Binder design against a DapH/DapD/GlmU-related protein

The starting design is a 63-residue minibinder that lays two helices against a DapH/DapD/GlmU-related protein from Actinomycetes, whose sequence here may represent a single domain. All structures are computer models, and every effect on binding is predicted from them rather than measured.

Target sequence: MFLVTIAKRILFNRLPETKRVRMWPSLGQVGSDVRLTGYPNFGSEPFLIEIGSHVTISANVAFVNHDGGARVFRDASPNLHVYNRISVGSHVFIGMGTIILPGVTIGDRCVIGAGSVVTRDIPDGSVAVGVPCRVIKSIDEYETGVRLKGIDWPIGQYDESWRRKLLSLYPSPAVSKQRHT

Starting binder: SRRRRMKLIALLEQLVIMMAAMLDFIRVVGQSGDSDEEEKRKFERVEKAFKEVERLDEEIKKE

Structure prediction before any mutation:
Amino acid sequence: MFLVTIAKRILFNRLPETKRVRMWPSLGQVGSDVRLTGYPNFGSEPFLIEIGSHVTISANVAFVNHDGGARVFRDASPNLHVYNRISVGSHVFIGMGTIILPGVTIGDRCVIGAGSVVTRDIPDGSVAVGVPCRVIKSIDEYETGVRLKGIDWPIGQYDESWRRKLLSLYPSPAVSKQRHT
Amino acid sequence: SRRRRMKLIALLEQLVIMMAAMLDFIRVVGQSGDSDEEEKRKFERVEKAFKEVERLDEEIKKE
């Protein structure tokens, strides 16, 4: 068990991000350009998960397809199980540490903030965050802010020049505090 | 015990098989040729190796 767990993590880290999803062939329908940037938790029922195209799933995103709370009633209902599907649309970003509960549909063109607990459907074109996850703005409003604050940098060129650029744009507060009388 | 030692040797052999299957899958995934069926077949070998390592590990723990 421990050896296979380590081997899976090594394999995952050696694969291109867009190929990592191939490690879960039992997932439901999965579109093209699905990128896993960190190790996911697809749970025990991956065949109940659908994912569209152009989706980024960050580390430690958990898909919970069953309601284990049903165990509270198993003395009287010993075989009771509650399951549901989870669907993720296309052009979606899911931030790290997000938990998605059974029956949730995340629409197209959505951004889900890190650490969210998604308890209800997220409509198309939404930016949603929090515990419980709530829509805080439209994707169009978010785009406007991103374009105002963003920088252009060549994809995949994350080398020393990239590091130097970021440090110049975001200097340490100690360096920034050299003014004193 | 001699039985435990034989199972440990079998586990080591399966770890080598597992690592070879993983490397072969990584190689196929990195190639520019389009062969989704070849990638699927190579990953099936990886999954089989994972299961065999788990089986042997459980057998050794019973000893």

The binder sits on the target's largely helical N-terminal stretch. On the binder's first helix, L15 meets target L3, M18 and M22 meet target A7, and M22, F25 and I26 gather around target L11. Binder F25 also reaches target L15, I26 reaches target R14, and V29 rests on target L15 and K19.

On the second helix, binder D36 forms a salt bridge with target R22, and E39 with target K19 and R22. Binder F43 lies on target M23 and P25, F50 on target V4 and K8, and V53 and E54 on target V4. Binder D57 hydrogen-bonds to the backbone of target M1.

Each variant is made from the best design so far, called the incumbent, and compared with it. Edits always refer to the binder.

1. Q: How would binding to the target shift if the binder took on M22T and F50A? A: It is predicted to weaken sharply. In the incumbent, M22 covers target A7 and L11, while F50 covers target V4 and K8. The variant has no reliably modelled position on the target. Both edits shorten a large hydrophobic side chain, which probably leaves the middle of the interface underfilled, though their shares cannot be separated. The starting design stays.

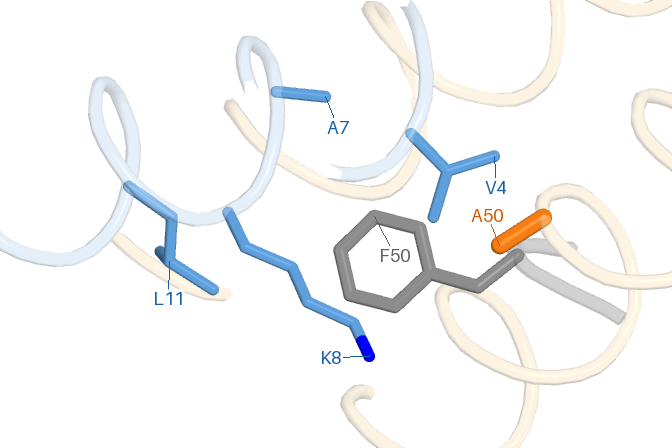
F50A is shown near target V4, A7, K8 and L11, with the old side chain in gray, the new one in orange and target residues in blue. The close-ups each come from a single predicted structure, whose polar contacts are dashed; some don't hold up in repeat predictions, and the text doesn't count them.

2. Q: What happens to affinity for the target when E39Y and F43Y are introduced? A: Predicted affinity holds about steady. Binder Y39 lies against target R22, giving up the glutamate's salt bridges to K19 and R22. Binder Y43 keeps the ring contact with target M23 and P25 and adds a hydrogen bond to the M23 backbone. Binder D34 replaces D36 as a salt-bridge partner of target R22, which also gains contacts from binder F25 and the G33 backbone. Gains and losses may roughly cancel, and neither edit is kept.

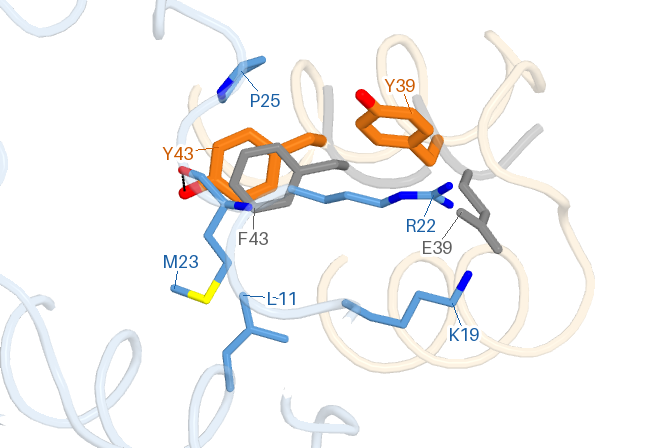
F43Y and E39Y are shown with target L11, K19, R22, M23 and P25.

3. Q: Do L15N and I26M leave binding intact? A: No, they are predicted to impair it severely. Binder L15 sits snugly against target L3, whereas the polar N15 only grazes it. Binder M26 meets target L11 and R14, just as isoleucine does. Lost hydrophobic cover for L3 is the more visible explanation, but the flexible methionine could also contribute. The incumbent stands.

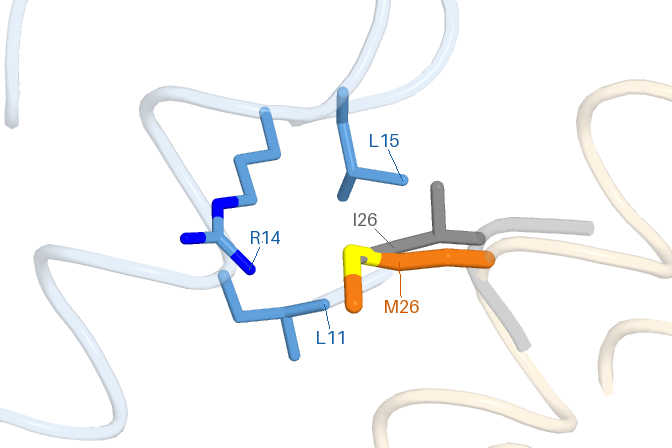
I26M is shown with target L11, R14 and L15.

4. Q: Could you assess whether E39Q and F50T make this a better or a worse binder? A: A much worse one, by prediction. Glutamine removes the charge that pairs binder E39 with target K19 and R22, and threonine is far smaller than the ring that spans target V4 and K8. No dependable bound arrangement emerges. Since variant 2 tolerates losing the E39 charge, suspicion leans toward position 50. Both edits are dropped.

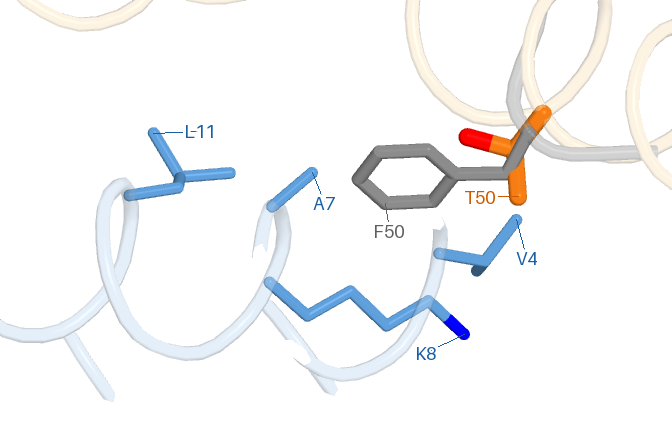
F50T is shown with target V4, A7, K8 and L11.

5. Q: Does binding get worse or better with E39A and F50L? A: Worse, most likely. Binder L50 still contacts target V4 and K8, so leucine seems large enough to keep the complex in place. Binder A39 touches target R22 but cannot form salt bridges. Binder D34 now pairs with target K19 and R22, and F25 reaches R22. However, binder V29 leaves target L15 and V53 leaves target V4, suggesting a looser hydrophobic fit. The incumbent is unchanged.

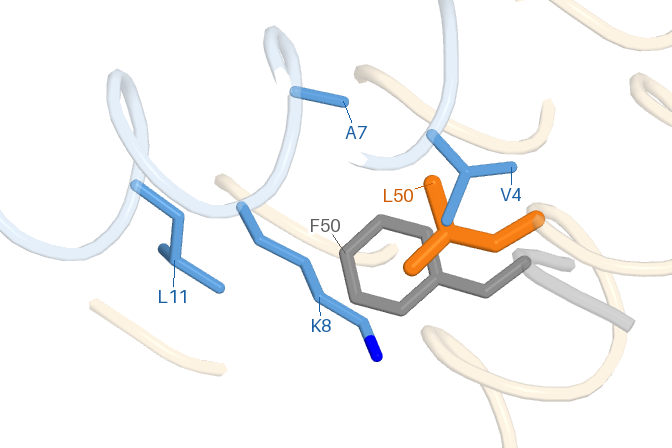
F50L is shown with target V4, A7, K8 and L11.

6. Q: How would binding shift if the binder took on L15I, D36V, F50G and D57A? A: It would likely weaken a great deal. The edits reshape the side chain on target L3, remove a salt bridge to target R22, strip the ring from target V4 and K8, and delete the group that hydrogen-bonds to target M1. Glycine may also destabilize the binder's second helix. The model cannot place this variant with confidence, and no single edit can be blamed. None is retained.

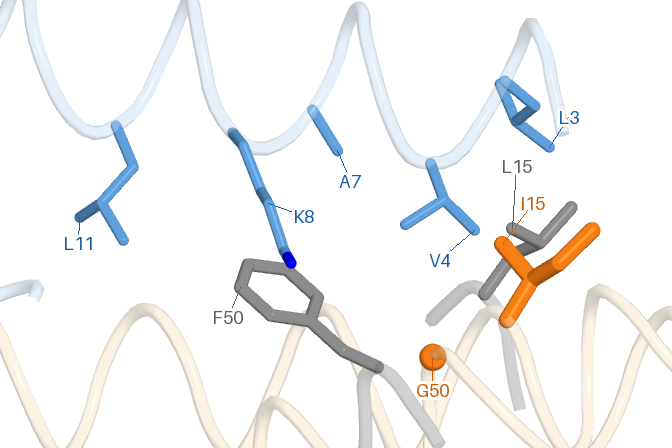
F50G and L15I are shown with target L3, V4, A7, K8 and L11.

7. Q: What happens to affinity when V29Q and D36W are introduced? A: Computed affinity falls steeply. Binder V29, which rests on target L15 and K19, becomes longer and polar. Binder D36, the partner of target R22, becomes bulky and neutral. How the variant would dock is uncertain, so crowding at this end of the site is only a possible cause. The starting design remains the incumbent.

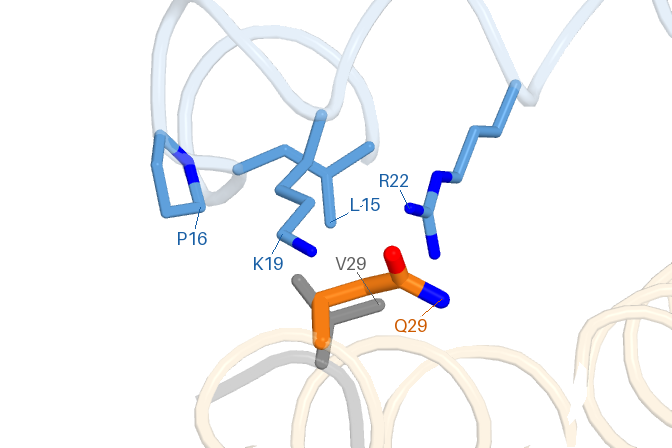
V29Q is shown with target L15, P16, K19 and R22.

8. Q: Do M22R, V29F, V46I and F50A leave binding intact? A: No, a large loss is expected. Binder R22 brings a charge to a position facing the nonpolar target A7 and L11, and A50 removes the ring over target V4 and K8. Binder F29 adds bulk beside target L15 and K19, while I46 enlarges a residue that only brushes target L11. Several edits could therefore explain why no credible bound model appears. All are discarded.

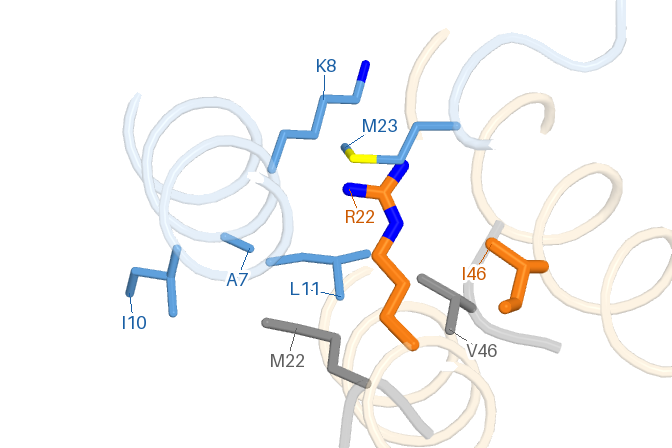
M22R and V46I are shown with target A7, K8, I10, L11 and M23.

9. Q: Would E54D and K61A make this a better or a worse binder? A: A better one, according to the prediction. Binder D54 keeps the contact with target V4 and adds a hydrogen bond to the backbone of target M1. The shorter side chain may hold its carboxylate better placed for that chain end. Binder V53 gains target L3, while binder L15 loses it. Position 61 makes no lasting contact as lysine or alanine, though an indirect effect is possible. Both edits enter the new incumbent.

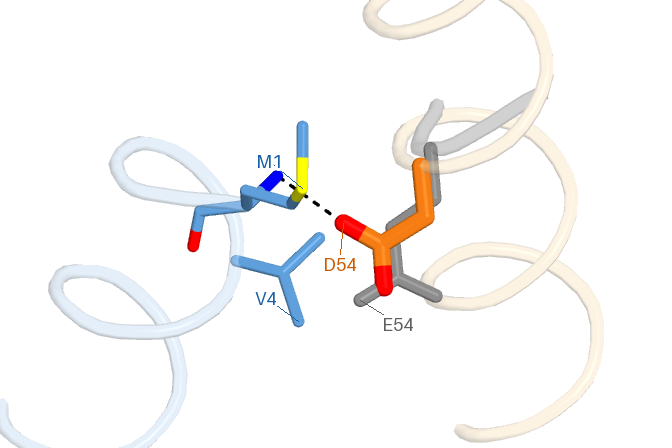
E54D is shown with target M1 and V4.

10. Q: Does binding get worse or better with G30K and D57E? A: Better, most likely. Where glycine has no consistent contact, binder K30 lies against target P16 and hydrogen-bonds to the backbone of target R14. Binder D57 bonds only to the target M1 backbone, but the longer E57 bonds to the backbone of M1, F2 and L3 and nestles against them. An acid plausibly suits the free backbone NH groups at the start of this target helix. Binder L15 also regains target L3. Either edit could drive the gain, and both are carried forward.

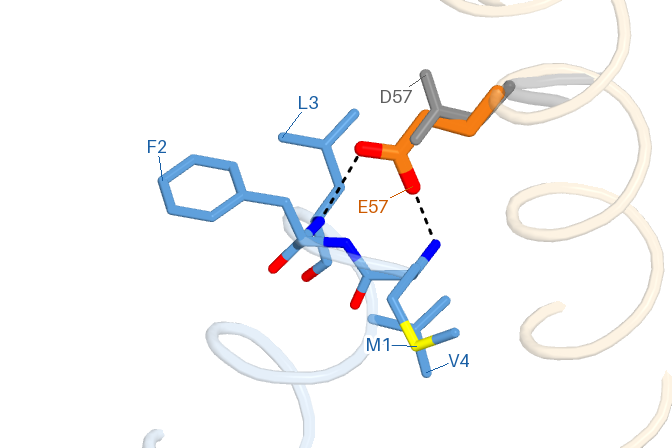
D57E is shown with target M1, F2, L3 and V4.

11. Q: How would binding shift if the binder took on E47D and V53D? A: It is expected to weaken greatly. Binder V53 fits against target L3 and V4, but D53 just skims V4, probably because a carboxylate is poorly suited to that nonpolar patch. Binder D47 settles on target P25, which glutamate hardly reaches, while F43 shifts from P25 toward target L15 and R22. Binder L11 also loses target L3, and binder F25 loses target L15. Variant 10 stays the incumbent.

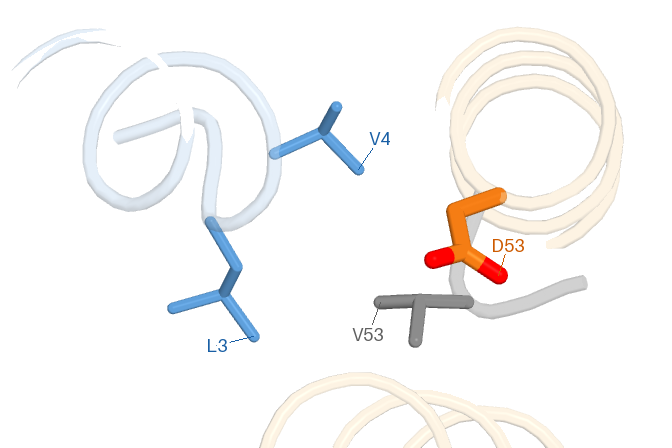
V53D is shown with target L3 and V4.

12. Q: What happens to affinity when L23F and E57K are introduced? A: Predicted affinity drops heavily. Binder F23, like leucine, scarcely meets target R14. Binder K57 loses the hydrogen bonds to the backbone of target M1, F2 and L3, as expected for a side chain that cannot accept them. Binder L11 and V53 also let go of target L3, and K30 of target P16. The charge reversal is the likelier cause, although it is not tested alone. Neither edit is kept.

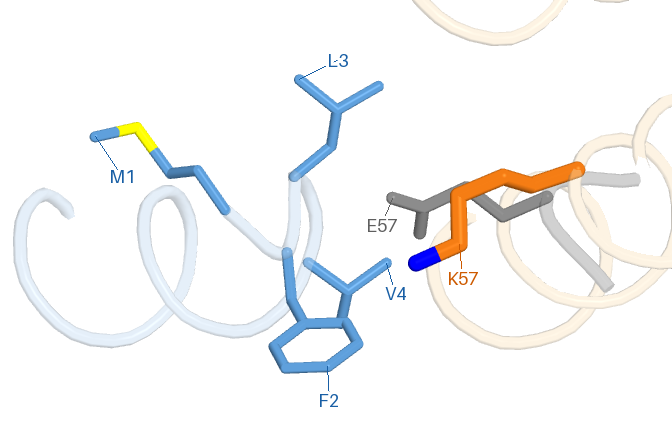
E57K is shown with target M1, F2, L3 and V4.

13. Q: Do V46I and F50D leave binding intact? A: No, the predicted damage is large. Binder V46 has only a marginal contact with target L11, and isoleucine is a modest enlargement. F50D puts a short, charged side chain where the ring covers target V4 and K8. The complex cannot be modelled convincingly, which suggests that this spot needs nonpolar bulk more than a charge partner for K8. The incumbent holds.

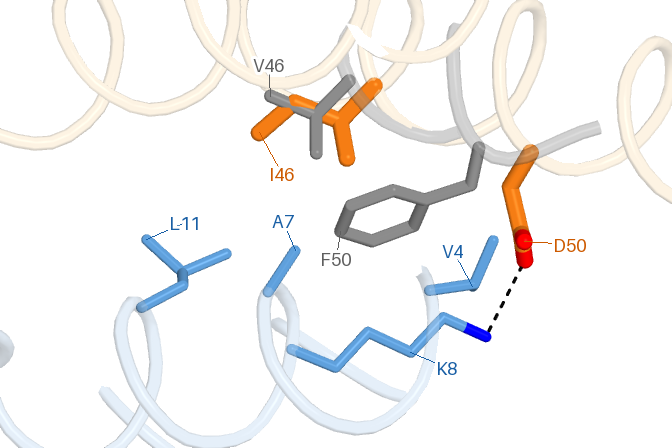
F50D and V46I are shown with target V4, A7, K8 and L11.

14. Q: Would L15F and F43Q make this a better or a worse binder? A: A worse one, as modelled. Binder F15 still rests on target L3. Binder Q43 keeps target P25 but loses M23, whose greasy side chain probably prefers an aromatic neighbor. Elsewhere, binder M22 gains target I10 and K30 loses target P16. The cost could come from either edit, and both are set aside.

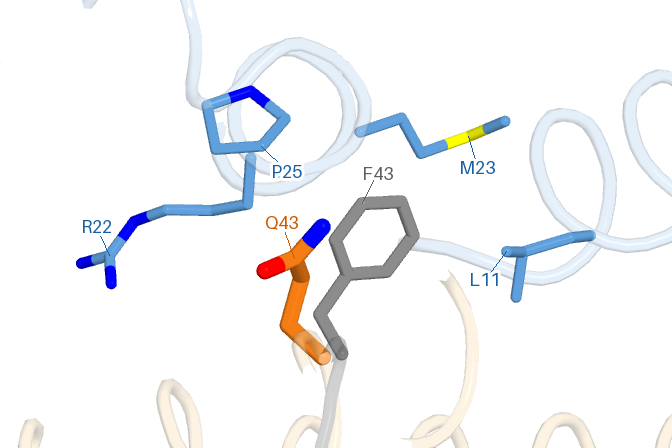
F43Q is shown with target L11, R22, M23 and P25.

15. Q: Does binding get worse or better with F25Q and E47Y? A: Much worse, most likely. Binder F25 covers target L11 and L15, whereas Q25 finds no stable partner. Binder Y47 reaches well beyond the glutamate, lying on target M23 and P25 and hydrogen-bonding to the M23 backbone. Meanwhile, binder F43 trades target P25 for R22, M22 gains target I10, and K30 loses target P16. New contacts at the rim apparently cannot repay uncovering the target's leucines. The incumbent is retained.

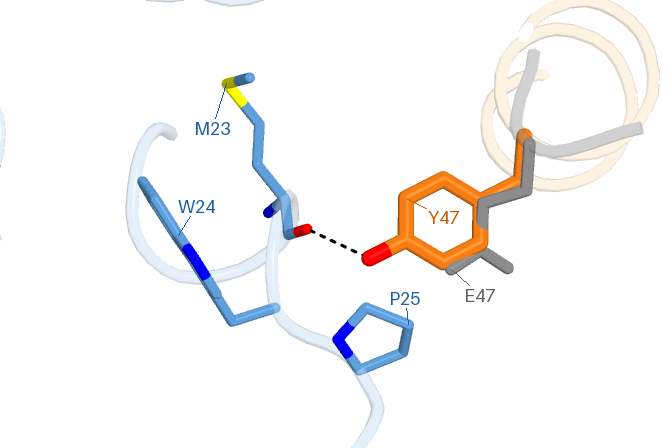
E47Y is shown with target M23, W24 and P25.

16. Q: How would binding shift if the binder took on L23D, F25Y, I26V and V29A? A: It would probably strengthen. Binder D23 turns a glancing contact with target R14 into a salt bridge, and Y25 keeps a ring on target L11 and L15. The smaller V26 retains target R14 but releases L11. Binder A29 trades packing on target L15 and K19 for a backbone hydrogen bond to K19, and M22 extends to target I10. The salt bridge and a closer fit are plausible reasons, but no edit is isolated. All are adopted.

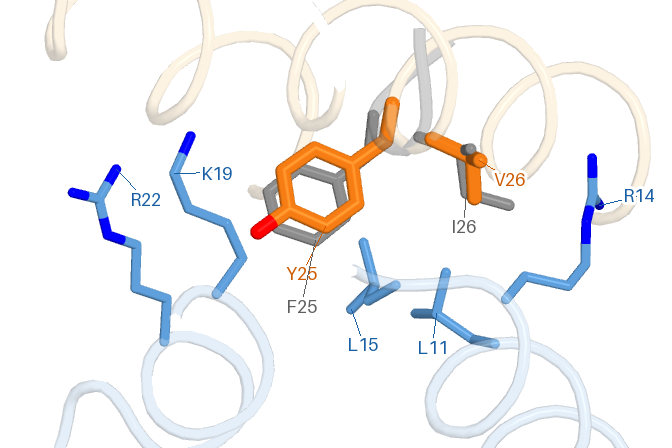
F25Y and I26V are shown with target L11, R14, L15, K19 and R22.

Variant 16 is the best design overall. It carries L23D, F25Y, I26V, V29A, G30K, E54D, D57E and K61A, has a confidently modelled interface, and is predicted to bind far better than the starting design.

Final binder: SRRRRMKLIALLEQLVIMMAAMDDYVRVAKQSGDSDEEEKRKFERVEKAFKEVDRLEEEIAKE

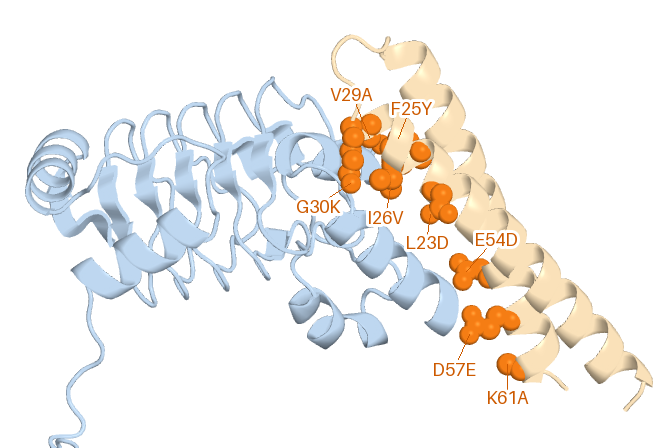
The whole final complex is shown with the target in pale blue, the binder in pale orange and the side chains that differ from the start as orange spheres.

What does this target want from a binder? Since every variant combines edits, preferences at single positions are inferences. The predictions favor continuous hydrophobic cover along the target's N-terminal stretch: binder L11, L15 and V53 around target L3, binder M18 and M22 over target A7, and an aromatic ring at binder position 25 over target L11 and L15. They also favor phenylalanine at binder position 50 against target V4 and K8, and a ring at 43 against target M23 and P25.

Around that core, the predictions favor acids: binder D54 and E57 for the backbone at the target's N-terminus, and D23 for target R14. Binder D36 and E39 pair with the target's basic K19 and R22 patch, though that arrangement appears more adaptable. Small residues at binder positions 26 and 29 fit the best design, with K30 resting on target P16.

The predictions argue against shrinking binder position 50, placing polar or charged side chains at 15, 22, 25, 43, 50 or 53 in place of their hydrophobic bulk, and putting a positive charge at 57.